The target is the 50S ribosomal protein L35Ae from Conexivisphaera calida, possibly a single domain of it, and the binder is a nanobody.

Target sequence: MGPSMRAIIVGYRRGPGKIYQDVALVRVLSWDRSTDLRGWNVVAVDAKGNRYEGIVIRRHGNGDVVRVRFKPNLPGQMIGHPVDMQPGPNMKAN

Starting nanobody, numbered sequentially rather than by an antibody scheme: QVQLQESGGGLVQAGGSLRLSCAASGSIFSIKLVGWYRQAPGKQREFVAISIGGEIEYAGSVKGRFTISRDNAKNTVYLQMNSLEPEDTAVYYCNVFKGDRDYWGQGTQVTVSA

Predicted structure:
Amino acid sequence: MGPSMRAIIVGYRRGPGKIYQDVALVRVLSWDRSTDLRGWNVVAVDAKGNRYEGIVIRRHGNGDVVRVRFKPNLPGQMIGHPVDMQPGPNMKAN
Amino acid sequence: QVQLQESGGGLVQAGGSLRLSCAASGSIFSIKLVGWYRQAPGKQREFVAISIGGEIEYAGSVKGRFTISRDNAKNTVYLQMNSLEPEDTAVYYCNVFKGDRDYWGQGTQVTVSA
Repeated sequence: MGPSMRAIIVGYRRGPGKIYQDVALVRVLSWDRSTDLRGWNVVAVDAKGNRYEGIVIRRHGNGDVVRVRFKPNLPGQMIGHPVDMQPGPNMKAN
Repeated sequence: QVQLQESGGGLVQAGGSLRLSCAASGSIFSIKLVGWYRQAPGKQREFVAISIGGEIEYAGSVKGRFTISRDNAKNTVYLQMNSLEPEDTAVYYCNVFKGDRDYWGQGTQVTVSA
């Protein structure tokens, strides 16, 4: 069983004075929070057709936001873009 | 650091309309993501509407009936709810995402009678 979930890119992870360019914050739109999303695959496609693949690292805060590591890094204009999420095939990020 | 106060809820007949308001402490014009969620008794909180930058998304169950908007001069986010159905009965929560954190209001009750 591997239902997909819709999500929206909402930002990038930040620290004091910097932005972690490979880690995006993604709002999961239909998540009831009972499912552990770590390791899930996330796919974003920009307006030019470039494909970016990511893996959910962990929850971010107490809401419906997760941290996703993308490769290659998302460009900044992807904030607000919908993405698709689905269970990973037991794929490991480095 | 952001405080949110919802208002505009109440009892309304099916087919009616309500407009919810969310007043924010501090300026929201620098806040790119605002949204509305709802929670019915015994259910998990669910997504209703999100506005981020130039993009707006709605839950499928409310698309075409609900409209999210904002007024930066009044520091307020709105949810216009039309063609209300009994299934829309819930506590509605205003949400903003700022500084990598979610902020939530205390909620306002909407009750739609048949």

The site spans strands, including the target's Arg6, Ile8, Val10, Leu25, Arg27 and Gly80, and loops bearing Leu29, His60 and Ile79. All structures and effects here come from computational prediction, not measurement. Each candidate is compared with the reference, the best design so far. The first reference is the starting nanobody, which the model cannot place confidently on the target.

The first candidate, L33F in CDR1 with F97L in CDR3, is predicted to be worse than the reference. It swaps an aliphatic and an aromatic side chain, but neither design has a reliable pose to explain the result.

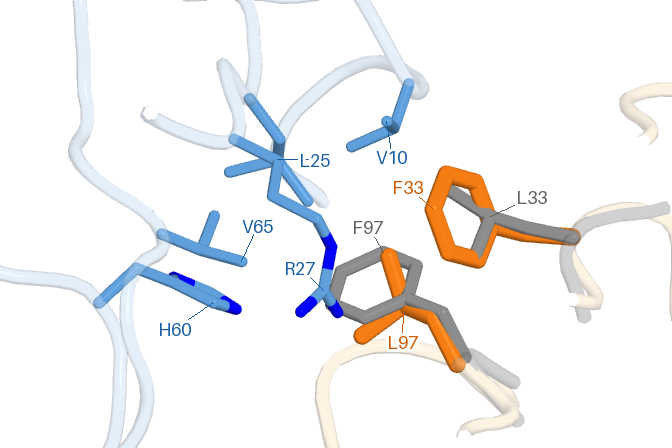
L33F and F97L near the target's Val10, Leu25 and Arg27, with old side chains gray, new ones orange and target residues blue. The close-ups each come from a single predicted structure, whose polar contacts are dashed; the discussion ignores those that don't recur across predictions.

The model suggests that F97L with D102H, both in CDR3, lowers affinity. The loop loses a phenyl ring and a negative charge, and the binding mode remains unresolved.

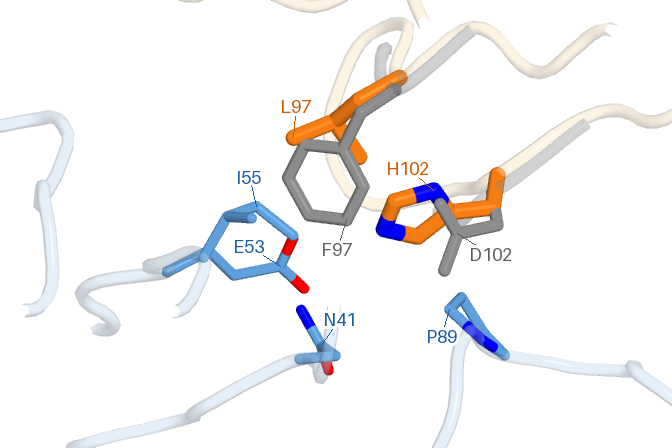
D102H and F97L near the target's Asn41, Glu53 and Ile55, with the old binder overlaid on the new pose.

With E55L in CDR2 and N95K in CDR3, predicted affinity falls. Both mutations make the binder more positive, but there are no dependable contacts to interpret.

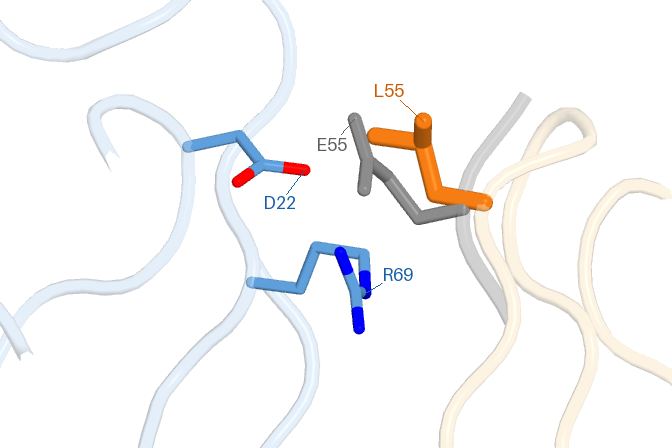
E55L near the target's Asp22 and Arg69, with the old binder overlaid on the new pose.

I52L in CDR2 with D100Y in CDR3 is computed to be worse than the reference. The placement is still uncertain, so the cause is unknown.

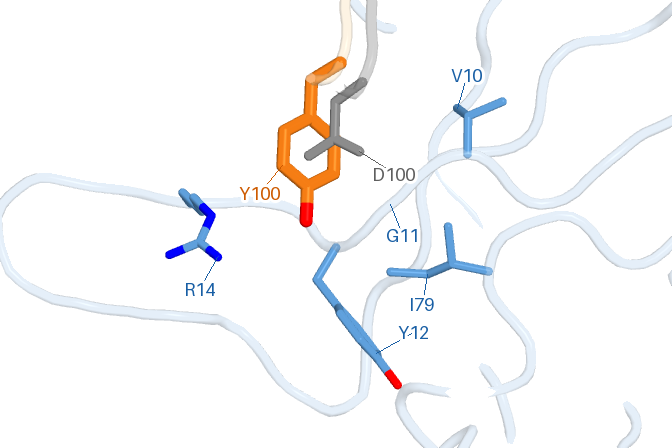
D100Y near the target's Val10, Tyr12 and Arg14, with the old binder overlaid on the new pose.

The model suggests that I28L with E55Q raises affinity, and this candidate becomes the reference. A pose now emerges, in which the binder's Gln55 rests against the target's Gly80, while Leu28 in CDR1 makes no lasting contact. A neutral amide may be easier to bury there than a carboxylate, though the two mutations are not tested separately.

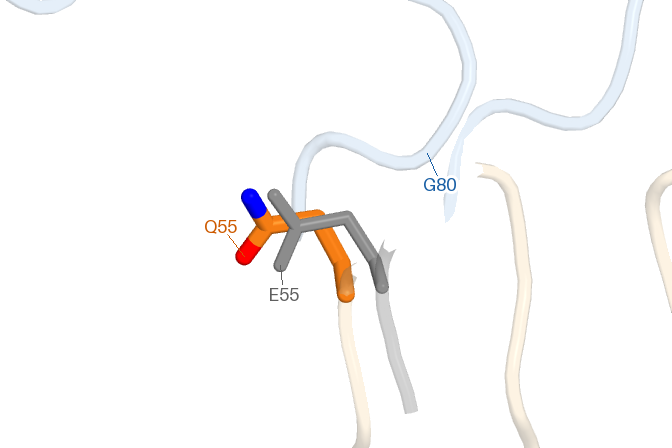
E55Q beside the target's Gly80.

With L33V and I52V, predicted affinity rises sharply, and both are carried forward. The binder's Val33 touches the target's Val10, as leucine did. Val52 keeps isoleucine's contacts with the target's Ile8, Val10 and Gly80 and adds Ile79, while the binder's Asp100 now meets the target's Leu25. Shorter side chains may let the two surfaces sit closer together.

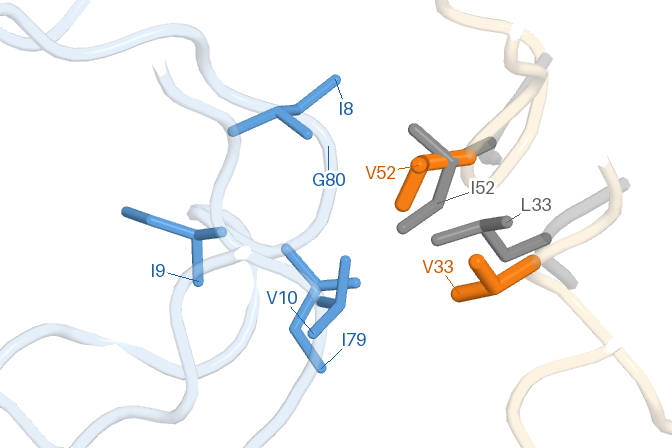
I52V and L33V with the target's Ile8, Val10, Ile79 and Gly80.

V33I with F97W comes out worse than the reference in the prediction. The binder's Ile33 still touches the target's Val10, but Val52 no longer does. Phe97 lay against the target's Val10, Leu25, His60 and Val65, and tryptophan loses Leu25. The extra bulk seems to disturb the fit.

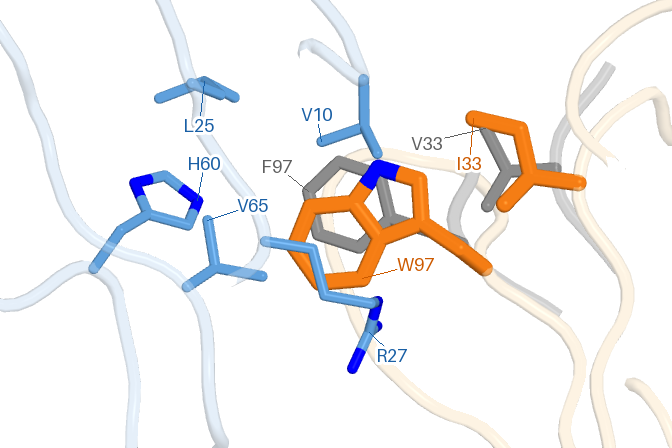
F97W and V33I with the target's Val10, Leu25, His60 and Val65.

The model suggests that A59W with N95D leaves affinity much lower. In CDR2, Ala59 only grazed the target's Arg6, whereas tryptophan lies against Ser30. The binder's Asp95 turns a marginal contact with the target's Arg27 into a salt bridge, but Asp100 loses the target's Leu25. A new charge pair does not guarantee a better interface.

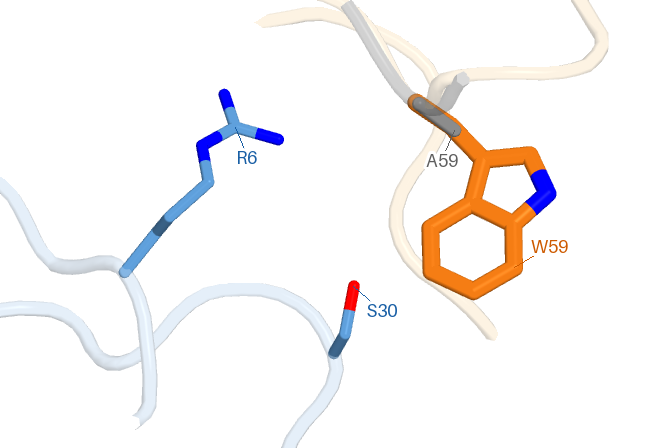
A59W with the target's Arg6 and Ser30.

With Y58K and N95D, modelled affinity falls. Lys58 in CDR2 keeps tyrosine's backbone hydrogen bond to the target's Arg6, and Asp95 again pairs with the target's Arg27. The contacts do not explain the loss, although stripping water from a carboxylate can cost more than a salt bridge returns.

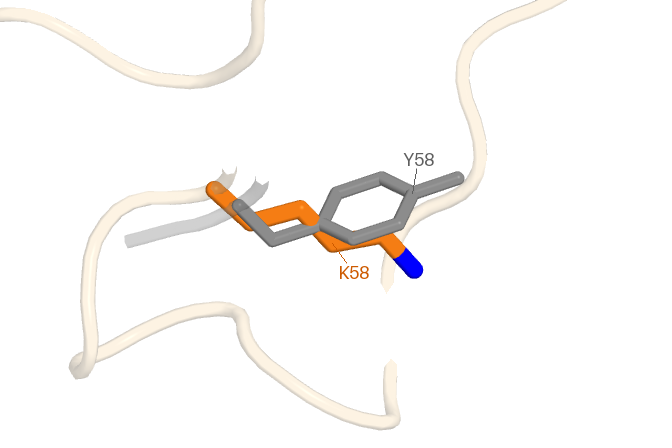
Y58K, with no target residue close enough to be drawn.

V52L with D102L is predicted to be far worse than the reference, and the pose becomes unreliable. The binder's Val52 fitted among the target's Ile8, Val10, Ile79 and Gly80, where leucine may be too long. Asp102 formed a salt bridge with the target's Arg27, which leucine cannot do.

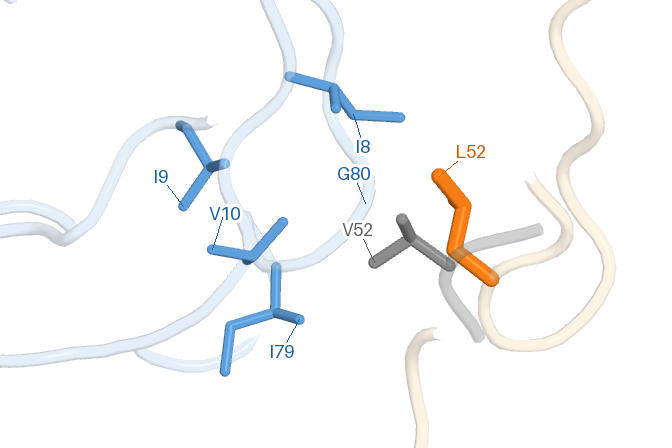
V52L overlaid on the earlier pose, with the target's Ile8, Val10, Ile79 and Gly80.

The model suggests that Q55L, F97Q and D102S together reduce affinity greatly, and it no longer settles on a pose. The binder gives up the amide beside the target's Gly80, the ring on the hydrophobic patch around Val10, and the charge facing Arg27. Any of these could matter.

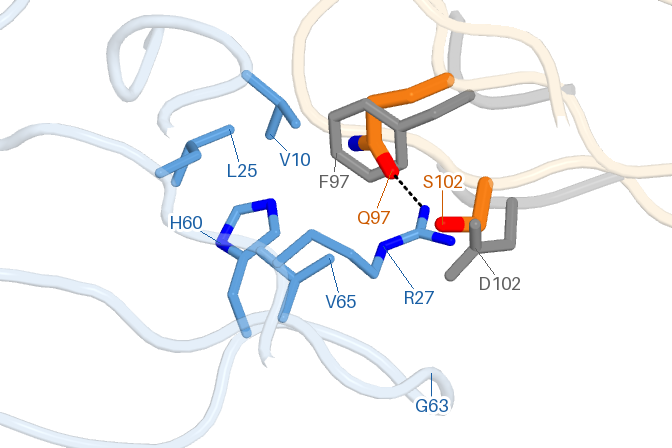
F97Q and D102S with the target's Val10, Leu25, Arg27 and Val65.

With N95K and D102S, expected affinity drops steeply, and the placement is again uncertain. The binder's Lys95 brings a positive charge where asparagine brushed the target's Arg27, while Ser102 removes that arginine's acidic partner. Repulsion is a plausible cause.

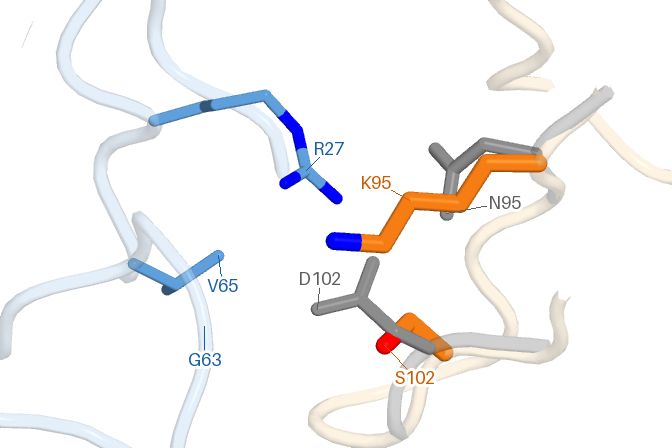
D102S and N95K overlaid on the earlier pose, with the target's Arg27, Gly63 and Val65.

V52Y with D100L is computed to be worse than the reference. The binder's Tyr52 hydrogen-bonds to the target's Arg6 and reaches Pro82, but gives up Val10 and Ile79, and Gln55 loses the target's Gly80. Leu100 preserves aspartate's contact with the target's Leu25 and its backbone bond to His60. Despite gains elsewhere, the large ring probably unsettles CDR2.

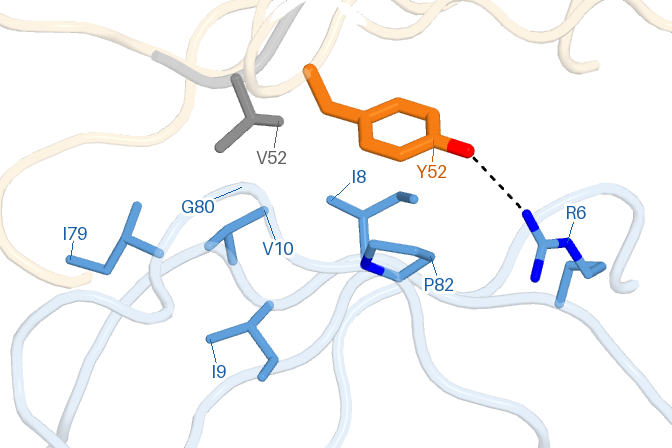
V52Y with the target's Arg6, Ile8, Val10, Ile79 and Pro82.

The model suggests that F29K, G53L and G54E together raise affinity, so this candidate becomes the reference. In CDR2, Leu53 reaches the target's Ile79 where glycine made no stable contact, although Val52 loses the target's Val10. Binder positions 29 and 54 have no consistent partner before or after. The new hydrophobic contact is the likeliest explanation, but it is not isolated.

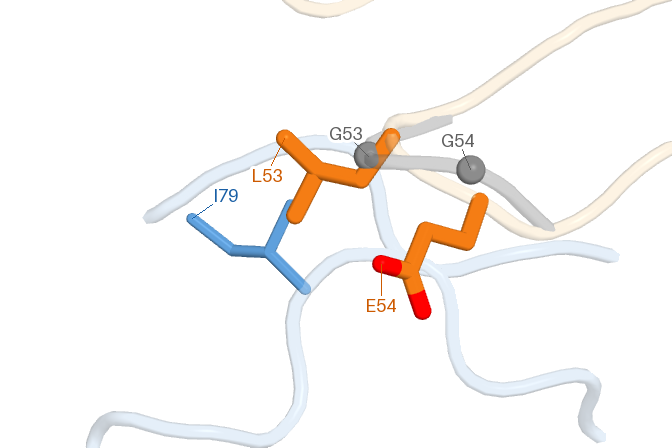
G53L and G54E with the target's Ile79.

With L53T, Y58F and F97L, predicted affinity falls. The binder's Thr53 only skims the target's Ile79 and Gly80, and Phe58 loses the backbone bond to Arg6. Leu97 keeps the target's Val10 but not Leu25 or Val65. Hydrogen bonds appear elsewhere, to the target's Arg14 and Arg27, but apparently cannot offset the thinner packing.

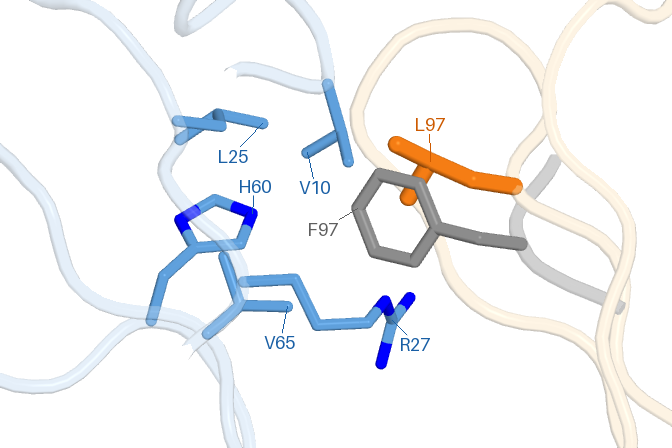
F97L with the target's Val10, Leu25 and Val65.

L28I with V52H and Q55Y is predicted to be far worse than the reference. Binder position 28 still has no stable contact. His52 hydrogen-bonds to the backbone of the target's Ile79 but loses Ile8. Gln55 lay against the target's Ile8, Gly80 and Pro82, and tyrosine keeps only Pro82 while bonding to His81. The binder's Leu53, Phe97 and Asp100 each lose a contact too, suggesting that the rings shift the whole interface.

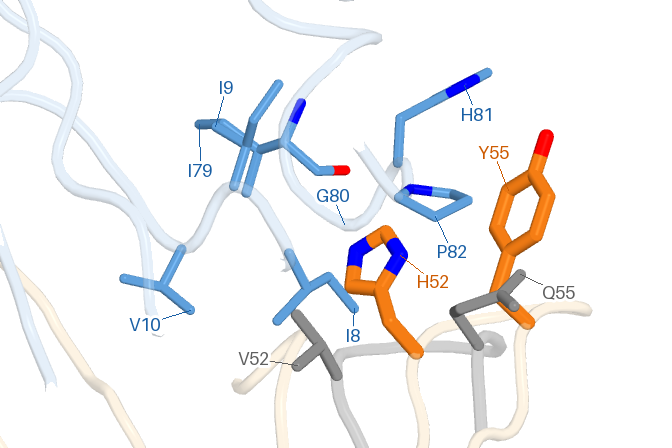
V52H and Q55Y with the target's Ile8, Ile79, Gly80, His81 and Pro82.

The model suggests that Q55L, D100H and D102E leave affinity much lower, with no trustworthy pose. Previously the binder's Gln55 covered the target's Gly80, Asp100 met Leu25 and His60, and Asp102 paired with Arg27. Glutamate retains the charge with a longer reach, but its effect cannot be separated from the other mutations.

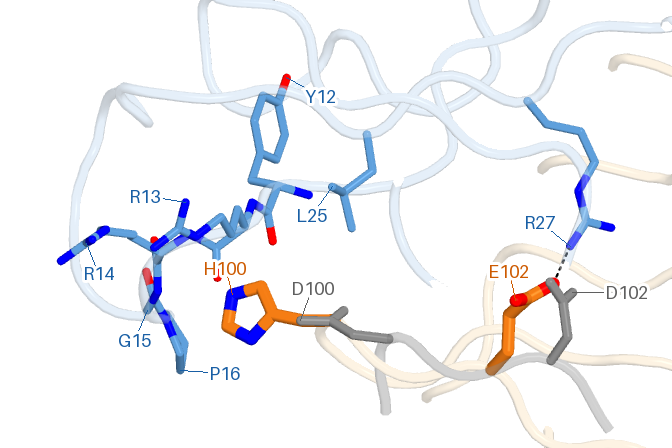
D100H and D102E with the target's Tyr12, Arg14, Leu25 and Arg27.

The best design overall carries I28L, F29K, L33V, I52V, G53L, G54E and E55Q. It is predicted to be far better than the start, with a moderately confident interface.

Final sequence: QVQLQESGGGLVQAGGSLRLSCAASGSLKSIKVVGWYRQAPGKQREFVAISVLEQIEYAGSVKGRFTISRDNAKNTVYLQMNSLEPEDTAVYYCNVFKGDRDYWGQGTQVTVSA

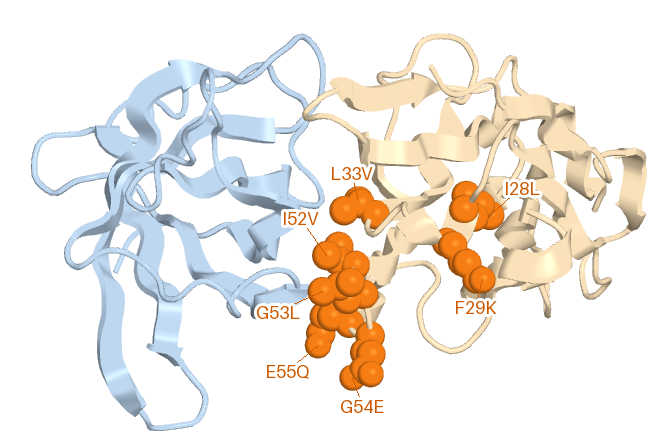
The final complex, with the target pale blue, the binder pale orange and side chains that differ from the start as orange spheres.

Against this target, the predictions favor closely fitted hydrophobic side chains surrounded by polar contacts. The binder does best with compact valines at 33 and 52, facing the target's Val10 and Ile8 respectively, and with Leu53 on the target's Ile79. Neutral Gln55 suits the surface around the target's Gly80, and Phe97 spans the target's Val10, Leu25 and Val65.

Around this core, the binder's Asp102 pairs with the target's Arg27, and every candidate replacing it lacks a reliable pose. The binder's Glu57 and the backbone of Tyr58 engage the target's Arg6, while Asp100 meets Leu25 and His60. In the framework, Arg45 pairs with the target's Asp64, despite lying near the like-charged Arg33, and Phe47 rests on the target's Leu29.

The predictions argue against larger side chains at binder positions 33, 52 and 59, leucine or tyrosine at 55, a charge at 95, and replacing Phe97 or Asp102. Because the mutations always come in groups, these are trends rather than proven single effects. Above all, the model disfavors trading established packing for an extra hydrogen bond or salt bridge.